Side-chain recognition in a minibinder for a PASTA domain-containing protein

The target was a PASTA domain-containing protein from Nonomuraea, possibly a single domain of it.

Target sequence: MNQGSKVSLQVSAGLPVPELAGMQRKAAQAALTGAGLKPGAVTRSCSQQPNGQVLATSPKAGSRVQGGTPVALTVARNGTPVPSVVGRPREDARSALAAAGLSVQVREQAVEDESRVGTVLAQSLAPGTCAGAAAQITITAGVAAQSGPDPGESPPTQTPTGPVAGD

Starting binder sequence: SYYDDEEYLSQLFFEYFEQLIQLAEQNGLGGAFVEYIYYMFQYFQQFLADYLYNNEDDDDDDDDDEWLRRRRRS

The predicted pose of the binder on its target:
Amino acid sequence: MNQGSKVSLQVSAGLPVPELAGMQRKAAQAALTGAGLKPGAVTRSCSQQPNGQVLATSPKAGSRVQGGTPVALTVARNGTPVPSVVGRPREDARSALAAAGLSVQVREQAVEDESRVGTVLAQSLAPGTCAGAAAQITITAGVAAQSGPDPGESPPTQTPTGPVAGD
Amino acid sequence: SYYDDEEYLSQLFFEYFEQLIQLAEQNGLGGAFVEYIYYMFQYFQQFLADYLYNNEDDDDDDDDDEWLRRRRRS
């Protein structure tokens, strides 16, 4: 039996990396093994594709490589990448997050550093996180630490009553 | 869990951090301390996100460990 026909002295070209984009990760890894290659590292990237769908390989499809070469996969994590907004003006940040489809809530934190007033101090989802549709994100914006302005009104009391069920 | 681990952990870490800031203010710690905490939070948050994102545990007990078993047989 001739068992070494594919691996010894492949002078002409080596083995082509299969076209794996569009396959689920497990099927892609099986295809790599069946092609005489080795599954490599798996990295996720935010995508509109379903979770686990292969987006890309390294080396790329069609590349010719030595048998047993590990082929890295980039697979989909379904979701929208969270923009990096810390340090940005709060209105720019809110707009960027809303444009990414996120539901934005704003908290305020008094700061003494004037350069931080009006800027985002923190965001609740890390930049690059793959957030689901309409995921909620909270940003904390710096505001001036100061005595109150001249208020237009003064609410007399804050006598909230508990809800009927929630004592 | 019915949350994605990455989103859930990021939100949990953020809420814990915000609670630390509130506690510090309740105990009279100054604004420079609060700003230092935000600086550290941004650093740790990015580190954790990079780690989780590249090592997300969709480890589904992949039964396709046949390449390991084949090597063991050689």
């Amino acid at each position: 039996m001739n068992q070494g026909s594919k691996v010894s002295l492949q002078v002409s070209a080596g083995l082509p990396v299969p076209e794996l984009a569009g396959m689920q990760r497990k099927a892609a890894q099986a295809a790599l093994t069946g092609a005489g290659l080795k599954p490599g590292a798996v990295t996720r990237s935010c995508s509109q594709q379903p979770n686990g769908q292969v987006l890309a390989t390294s080396p790329k499809a069609g590349s010719r490589v030595q048998g047993g070469t590990p082929v890295a996969l980039t697979v989909a994590r379904n979701g929208t990448p969270v923009p990096s907004v810390v340090g940005r003006p709060r209105e720019d940040a809110r707009s960027a997050l809303a444009a990414a489809g996120l539901s934005v809530q704003v908290r305020e934190q008094a700061v003494e550093d004037e350069s931080r007033v009006g800027t985002v101090l923190a965001q609740s989802l890390a930049p690059g996180t793959c957030a689901g549709a309409a995921a909620q994100i909270t940003i904390t914006a710096g505001v001036a630490a100061q005595s109150g302005p001249d208020p237009g009104e003064s609410p007399p009391t804050q006598t909230p009553t508990g809800p009927v069920a929630g004592d | 869990s019915y949350y994605d681990d990455e989103e859930y952990l990021s939100q949990l870490f953020f809420e814990y951090f915000e609670q630390l800031i509130q506690l510090a203010e309740q105990n009279g710690l100054g604004g420079a301390f609060v700003e230092y905490i935000y600086y550290m939070f941004q650093y740790f948050q990015q580190f954790l996100a990079d780690y989780l994102y590249n090592n997300e545990d969709d480890d589904d007990d992949d039964d396709d460990d046949e390449w390991l078993r084949r090597r063991r047989r050689s």

All structures and outcomes here were computed, so they are predictions of binding and not measurements.

The first variant combined S to I at position 10, F to S at position 14 and Y to S at position 53. It scored far below the starting binder, which remained the working design. S10 had rested against target L125, F14 against target A122, Q123, S124 and T138, and Y53 against target R44 and S45. The variant could not be placed reliably, perhaps because two aromatic rings were lost.

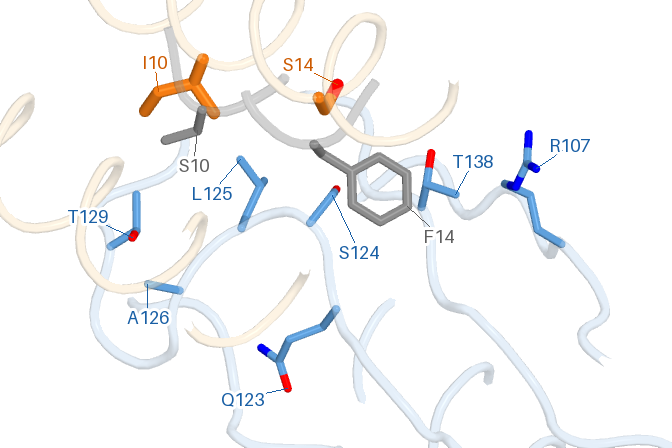
S to I at position 10 and F to S at position 14 near target S124, L125 and T138, with old side chains gray, new ones orange and target residues blue. In every panel, a dashed line is a polar contact in that particular model; the description keeps to bonds found in a majority of the models.

Substituting D to F at position 57 left the score essentially unchanged. Neither side chain at this loop position held a contact with the target.

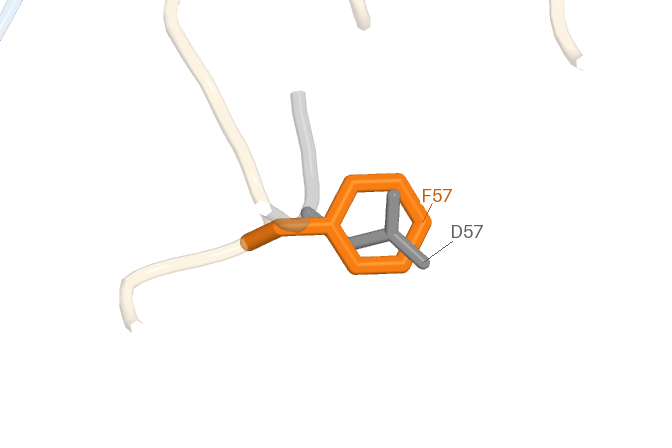
D to F at position 57, with no target residue nearby.

D to E at position 60 scored level with the working design. The loop gained a backbone hydrogen bond with target K26, to no evident benefit.

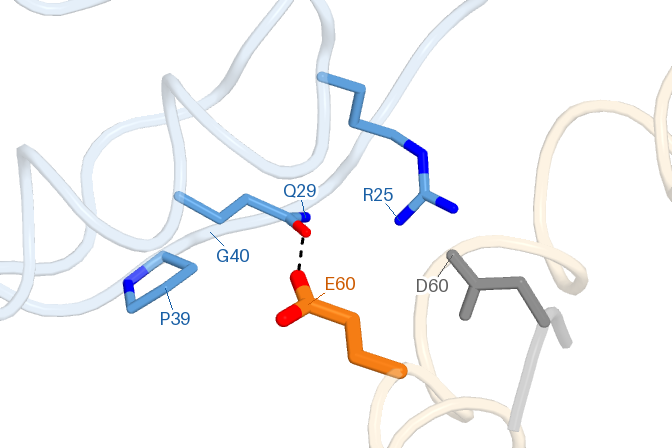
D to E at position 60, near target R25 and Q29.

With R to F at position 71, the score held steady. This third-helix position engaged the target with neither residue.

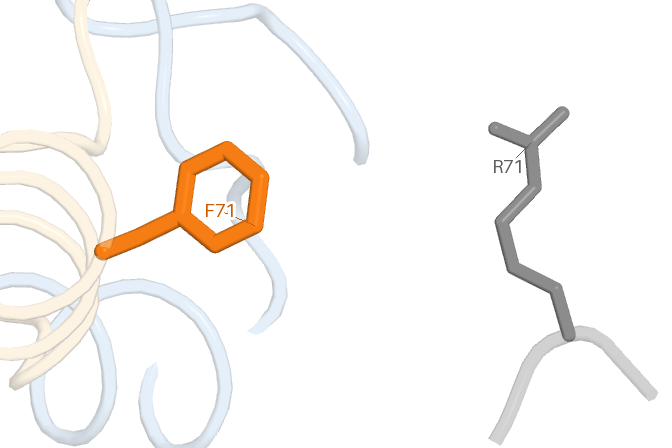
R to F at position 71, with no target residue in range.

Pairing I to Q at position 21 with D to E at position 58 scored below the working design. Residue 21 only grazed target Q109 either way, whereas E58 lost the salt bridge from D58 to target R44. The longer acid may have fitted poorly despite its identical charge.

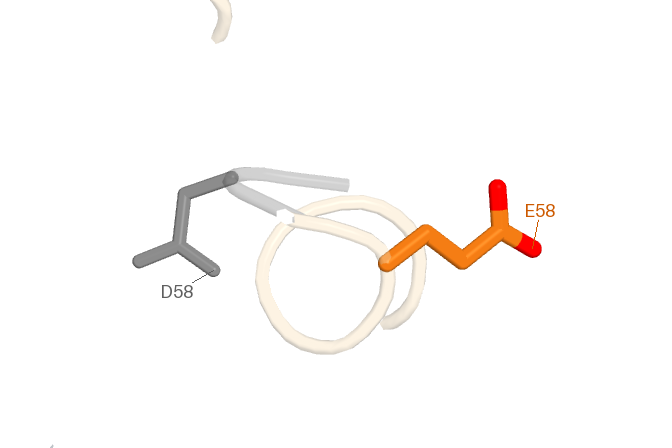
D to E at position 58, with no target residue close by.

The next variant carried E to L at position 15, E to P at position 18 and Q to D at position 45, and scored far below the working design. No dependable pose emerged. Both glutamates had formed salt bridges with target R107, and Q45 had hydrogen-bonded to the backbone of target Q123. Lost charge pairing, a helix-breaking proline and the removal of an amide donor could each have contributed.

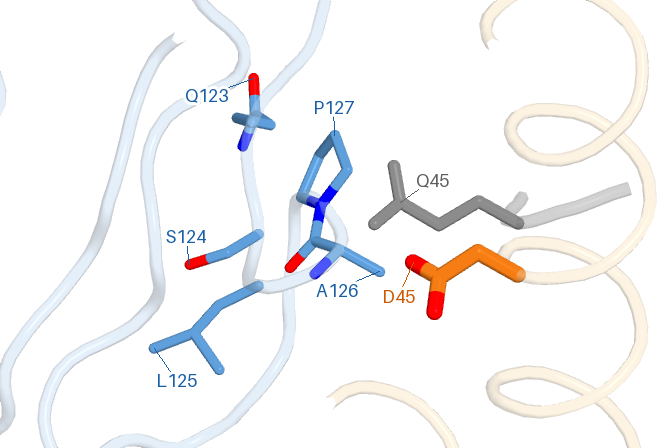
Q to D at position 45, beside target Q123, S124 and A126.

I to T at position 21 with E to M at position 56 scored on a par with the working design. Before and after, these positions merely brushed target Q109 and R44, respectively.

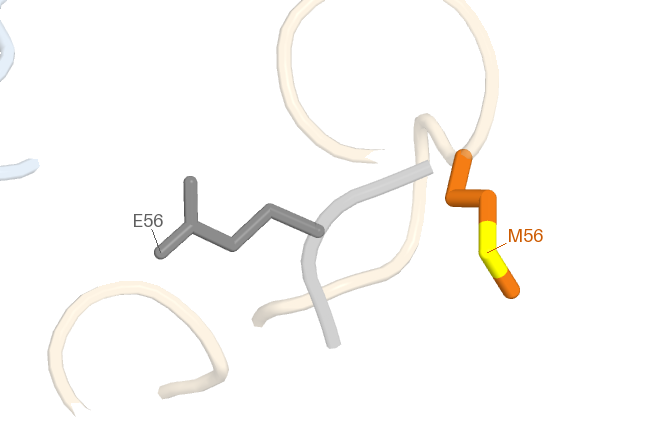
E to M at position 56, with no target residue near enough to draw.

Together, D to E at position 4, Y to F at position 38 and D to G at position 58 scored below the working design. Residue 4 lost a glancing contact with target R77. F38 kept the tyrosine's packing against target Q109, L121 and A122 and added T140. Glycine removed the salt bridge to target R44, a plausible cause given the earlier result at position 58, though neither variant isolated it.

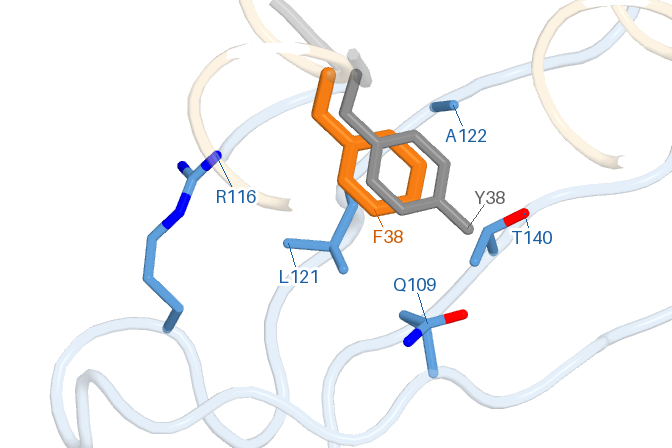
Y to F at position 38, among target Q109, L121, A122 and T140.

G to Q at position 31 with Y to W at position 53 scored above the working design, and both were carried forward. In the second helix, Q31 lay against target E112, which glycine had scarcely reached. W53 preserved the backbone hydrogen bond with target R44 and the packing against R44 and S45, while extending to target R77 and C130. Its larger ring probably covered this patch better, although either substitution could have supplied the gain.

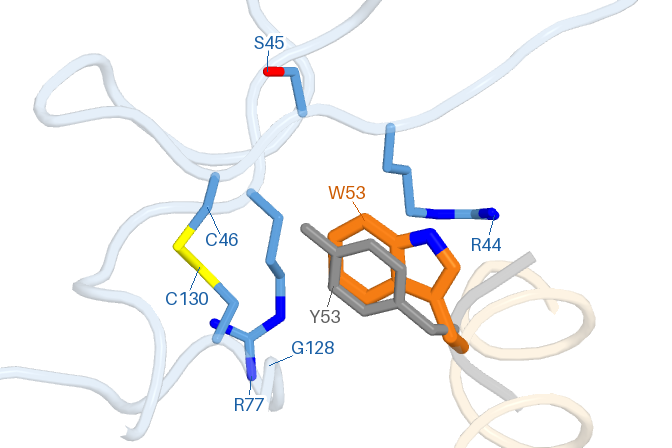
Y to W at position 53, beside target R44, S45, R77 and C130.

On that background, Y to Q at position 3 scored above the working design and was kept. Tyrosine had made no lasting contact. Glutamine hydrogen-bonded to the backbone of target N78 and C130 and lay against A131 and G132, a suitable setting for an amide that both donates and accepts. Binder E6 and E7 also gained packing, though E7 lost a hydrogen bond, so the benefit may have involved resettling the start of the first helix.

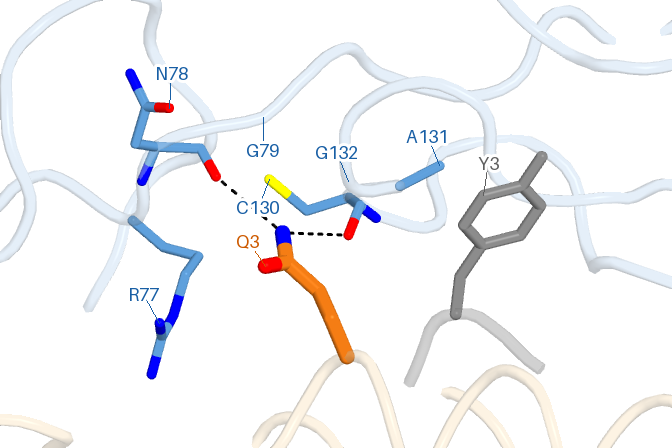
Y to Q at position 3, near target N78, C130, A131 and G132.

Combining F to E at position 14 with D to Y at position 57 put the score far below that of the working design. The complex could no longer be modelled with confidence. D57 had only skimmed target R77, and an aromatic residue had been tolerated there earlier. The likelier cause was placing a charge where F14 had covered target A122 to S124 and T138.

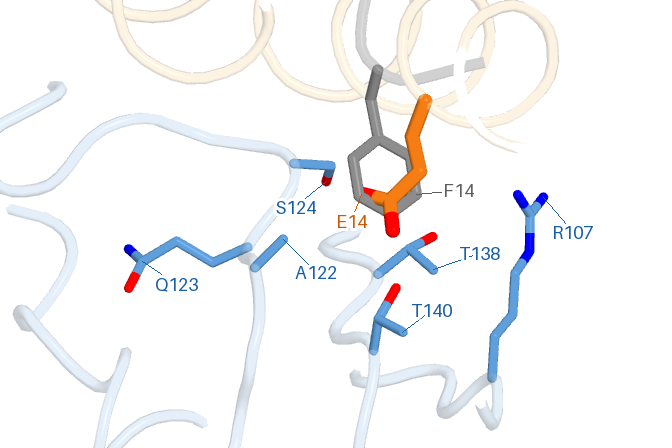
F to E at position 14, facing target A122, Q123, S124 and T138.

D to A at position 63 made no appreciable difference to the score. Neither residue, in the third helix, kept hold of the target.

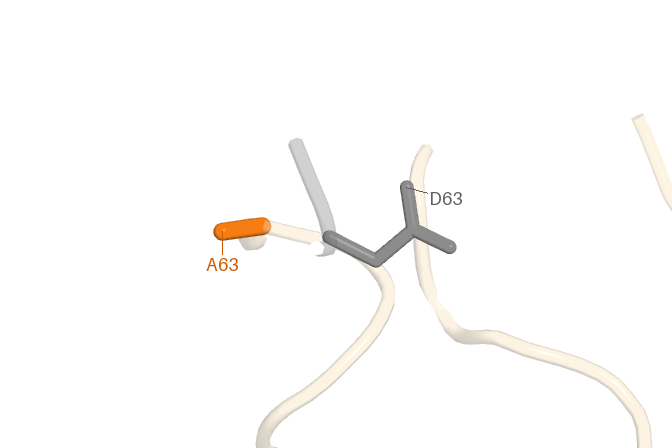
D to A at position 63, with no target residue in view.

A variant with Q to T at position 11, E to G at position 56 and D to G at position 58 scored about even with the working design. It gave up the hydrogen bond from Q11 to target S124 and the salt bridges that E56 by then made with target R44 and R77, suggesting that these were dispensable. D58 had already lost its contact in the working design, which may explain why glycine was now tolerated.

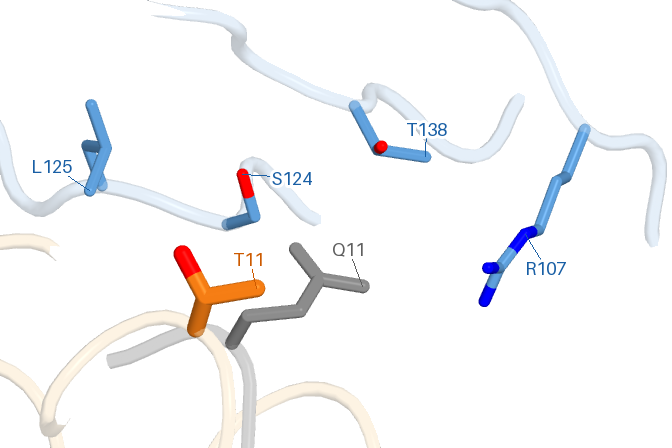
Q to T at position 11, near target S124 and L125.

E to K at position 15, made alone, scored far below the working design. The salt bridge from this first-helix position to target R107 disappeared, and lysine found no steady partner. Charge reversal probably turned attraction into repulsion.

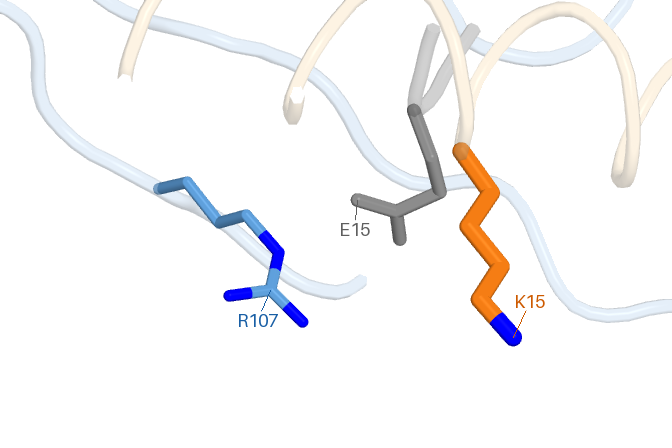
E to K at position 15, opposite target R107.

S to Q at position 10, L to A at position 12 and D to I at position 60 together scored above the working design, and all three were adopted. S10 had by then only a slight contact with target S124 and L125. The longer Q10 packed against L125 and hydrogen-bonded to target T129 and the backbone of A126. Neither A12 nor I60 engaged the target, making Q10 the likeliest contributor, but the gain was not isolated. New salt bridges also joined binder E6 to target R77 and binder D61 to target R25.

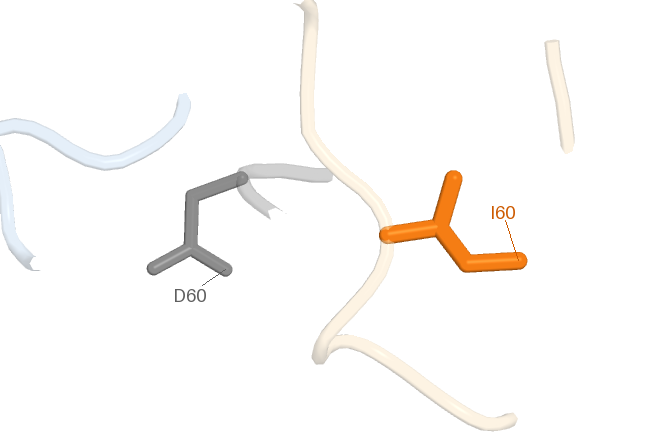
D to I at position 60, with no target residue in the vicinity.

Q to Y at position 3, Y to F at position 16 and E to L at position 56 scored much the same as the working design and were not retained. Y3 lost the glutamine's hydrogen bonds to target N78 and C130, but this time had packing and a backbone hydrogen bond with target R77, which perhaps compensated. Residue 16 stayed off the interface, and the E56 salt bridges again appeared expendable.

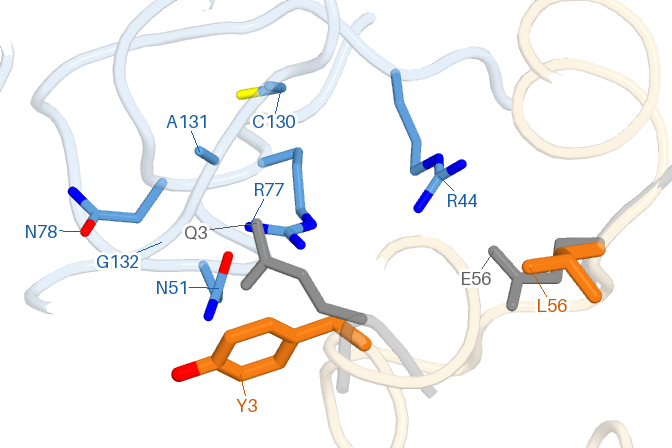
Q to Y at position 3 and E to L at position 56, with target R44, R77, N78 and C130.

The best design overall carried the new residues Q3, Q10, A12, Q31, W53 and I60. It scored far above the starting binder, with a confidently predicted interface.

Final binder sequence: SYQDDEEYLQQAFFEYFEQLIQLAEQNGLGQAFVEYIYYMFQYFQQFLADYLWNNEDDDIDDDDDEWLRRRRRS

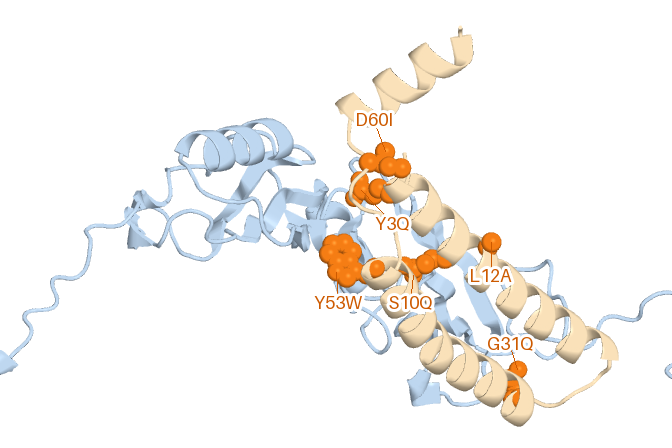
The final complex, with the target pale blue, the binder pale orange and side chains that differ from the start as orange spheres.

The predictions favored an interface carried by the binder's first two helices. The clearest preference was for an acid at position 15 facing target R107, which binder E18 also engaged. An aromatic ring at position 14 appeared important over target Q123, S124 and T138, while binder Y38 and F41 covered neighboring target A122. Gains accompanied glutamines at positions 3, 10 and 31, whose amides could reach the target's backbone, and tryptophan at position 53 against target R44, R77 and C130, though only Q3 was tested alone and its advantage seemed to depend on context. The loop and third helix mostly tolerated change. The predictions argued against a positive charge at position 15 and, less directly, against a small polar or acidic residue at position 14, proline within the first helix, and replacing D58 while it paired with target R44.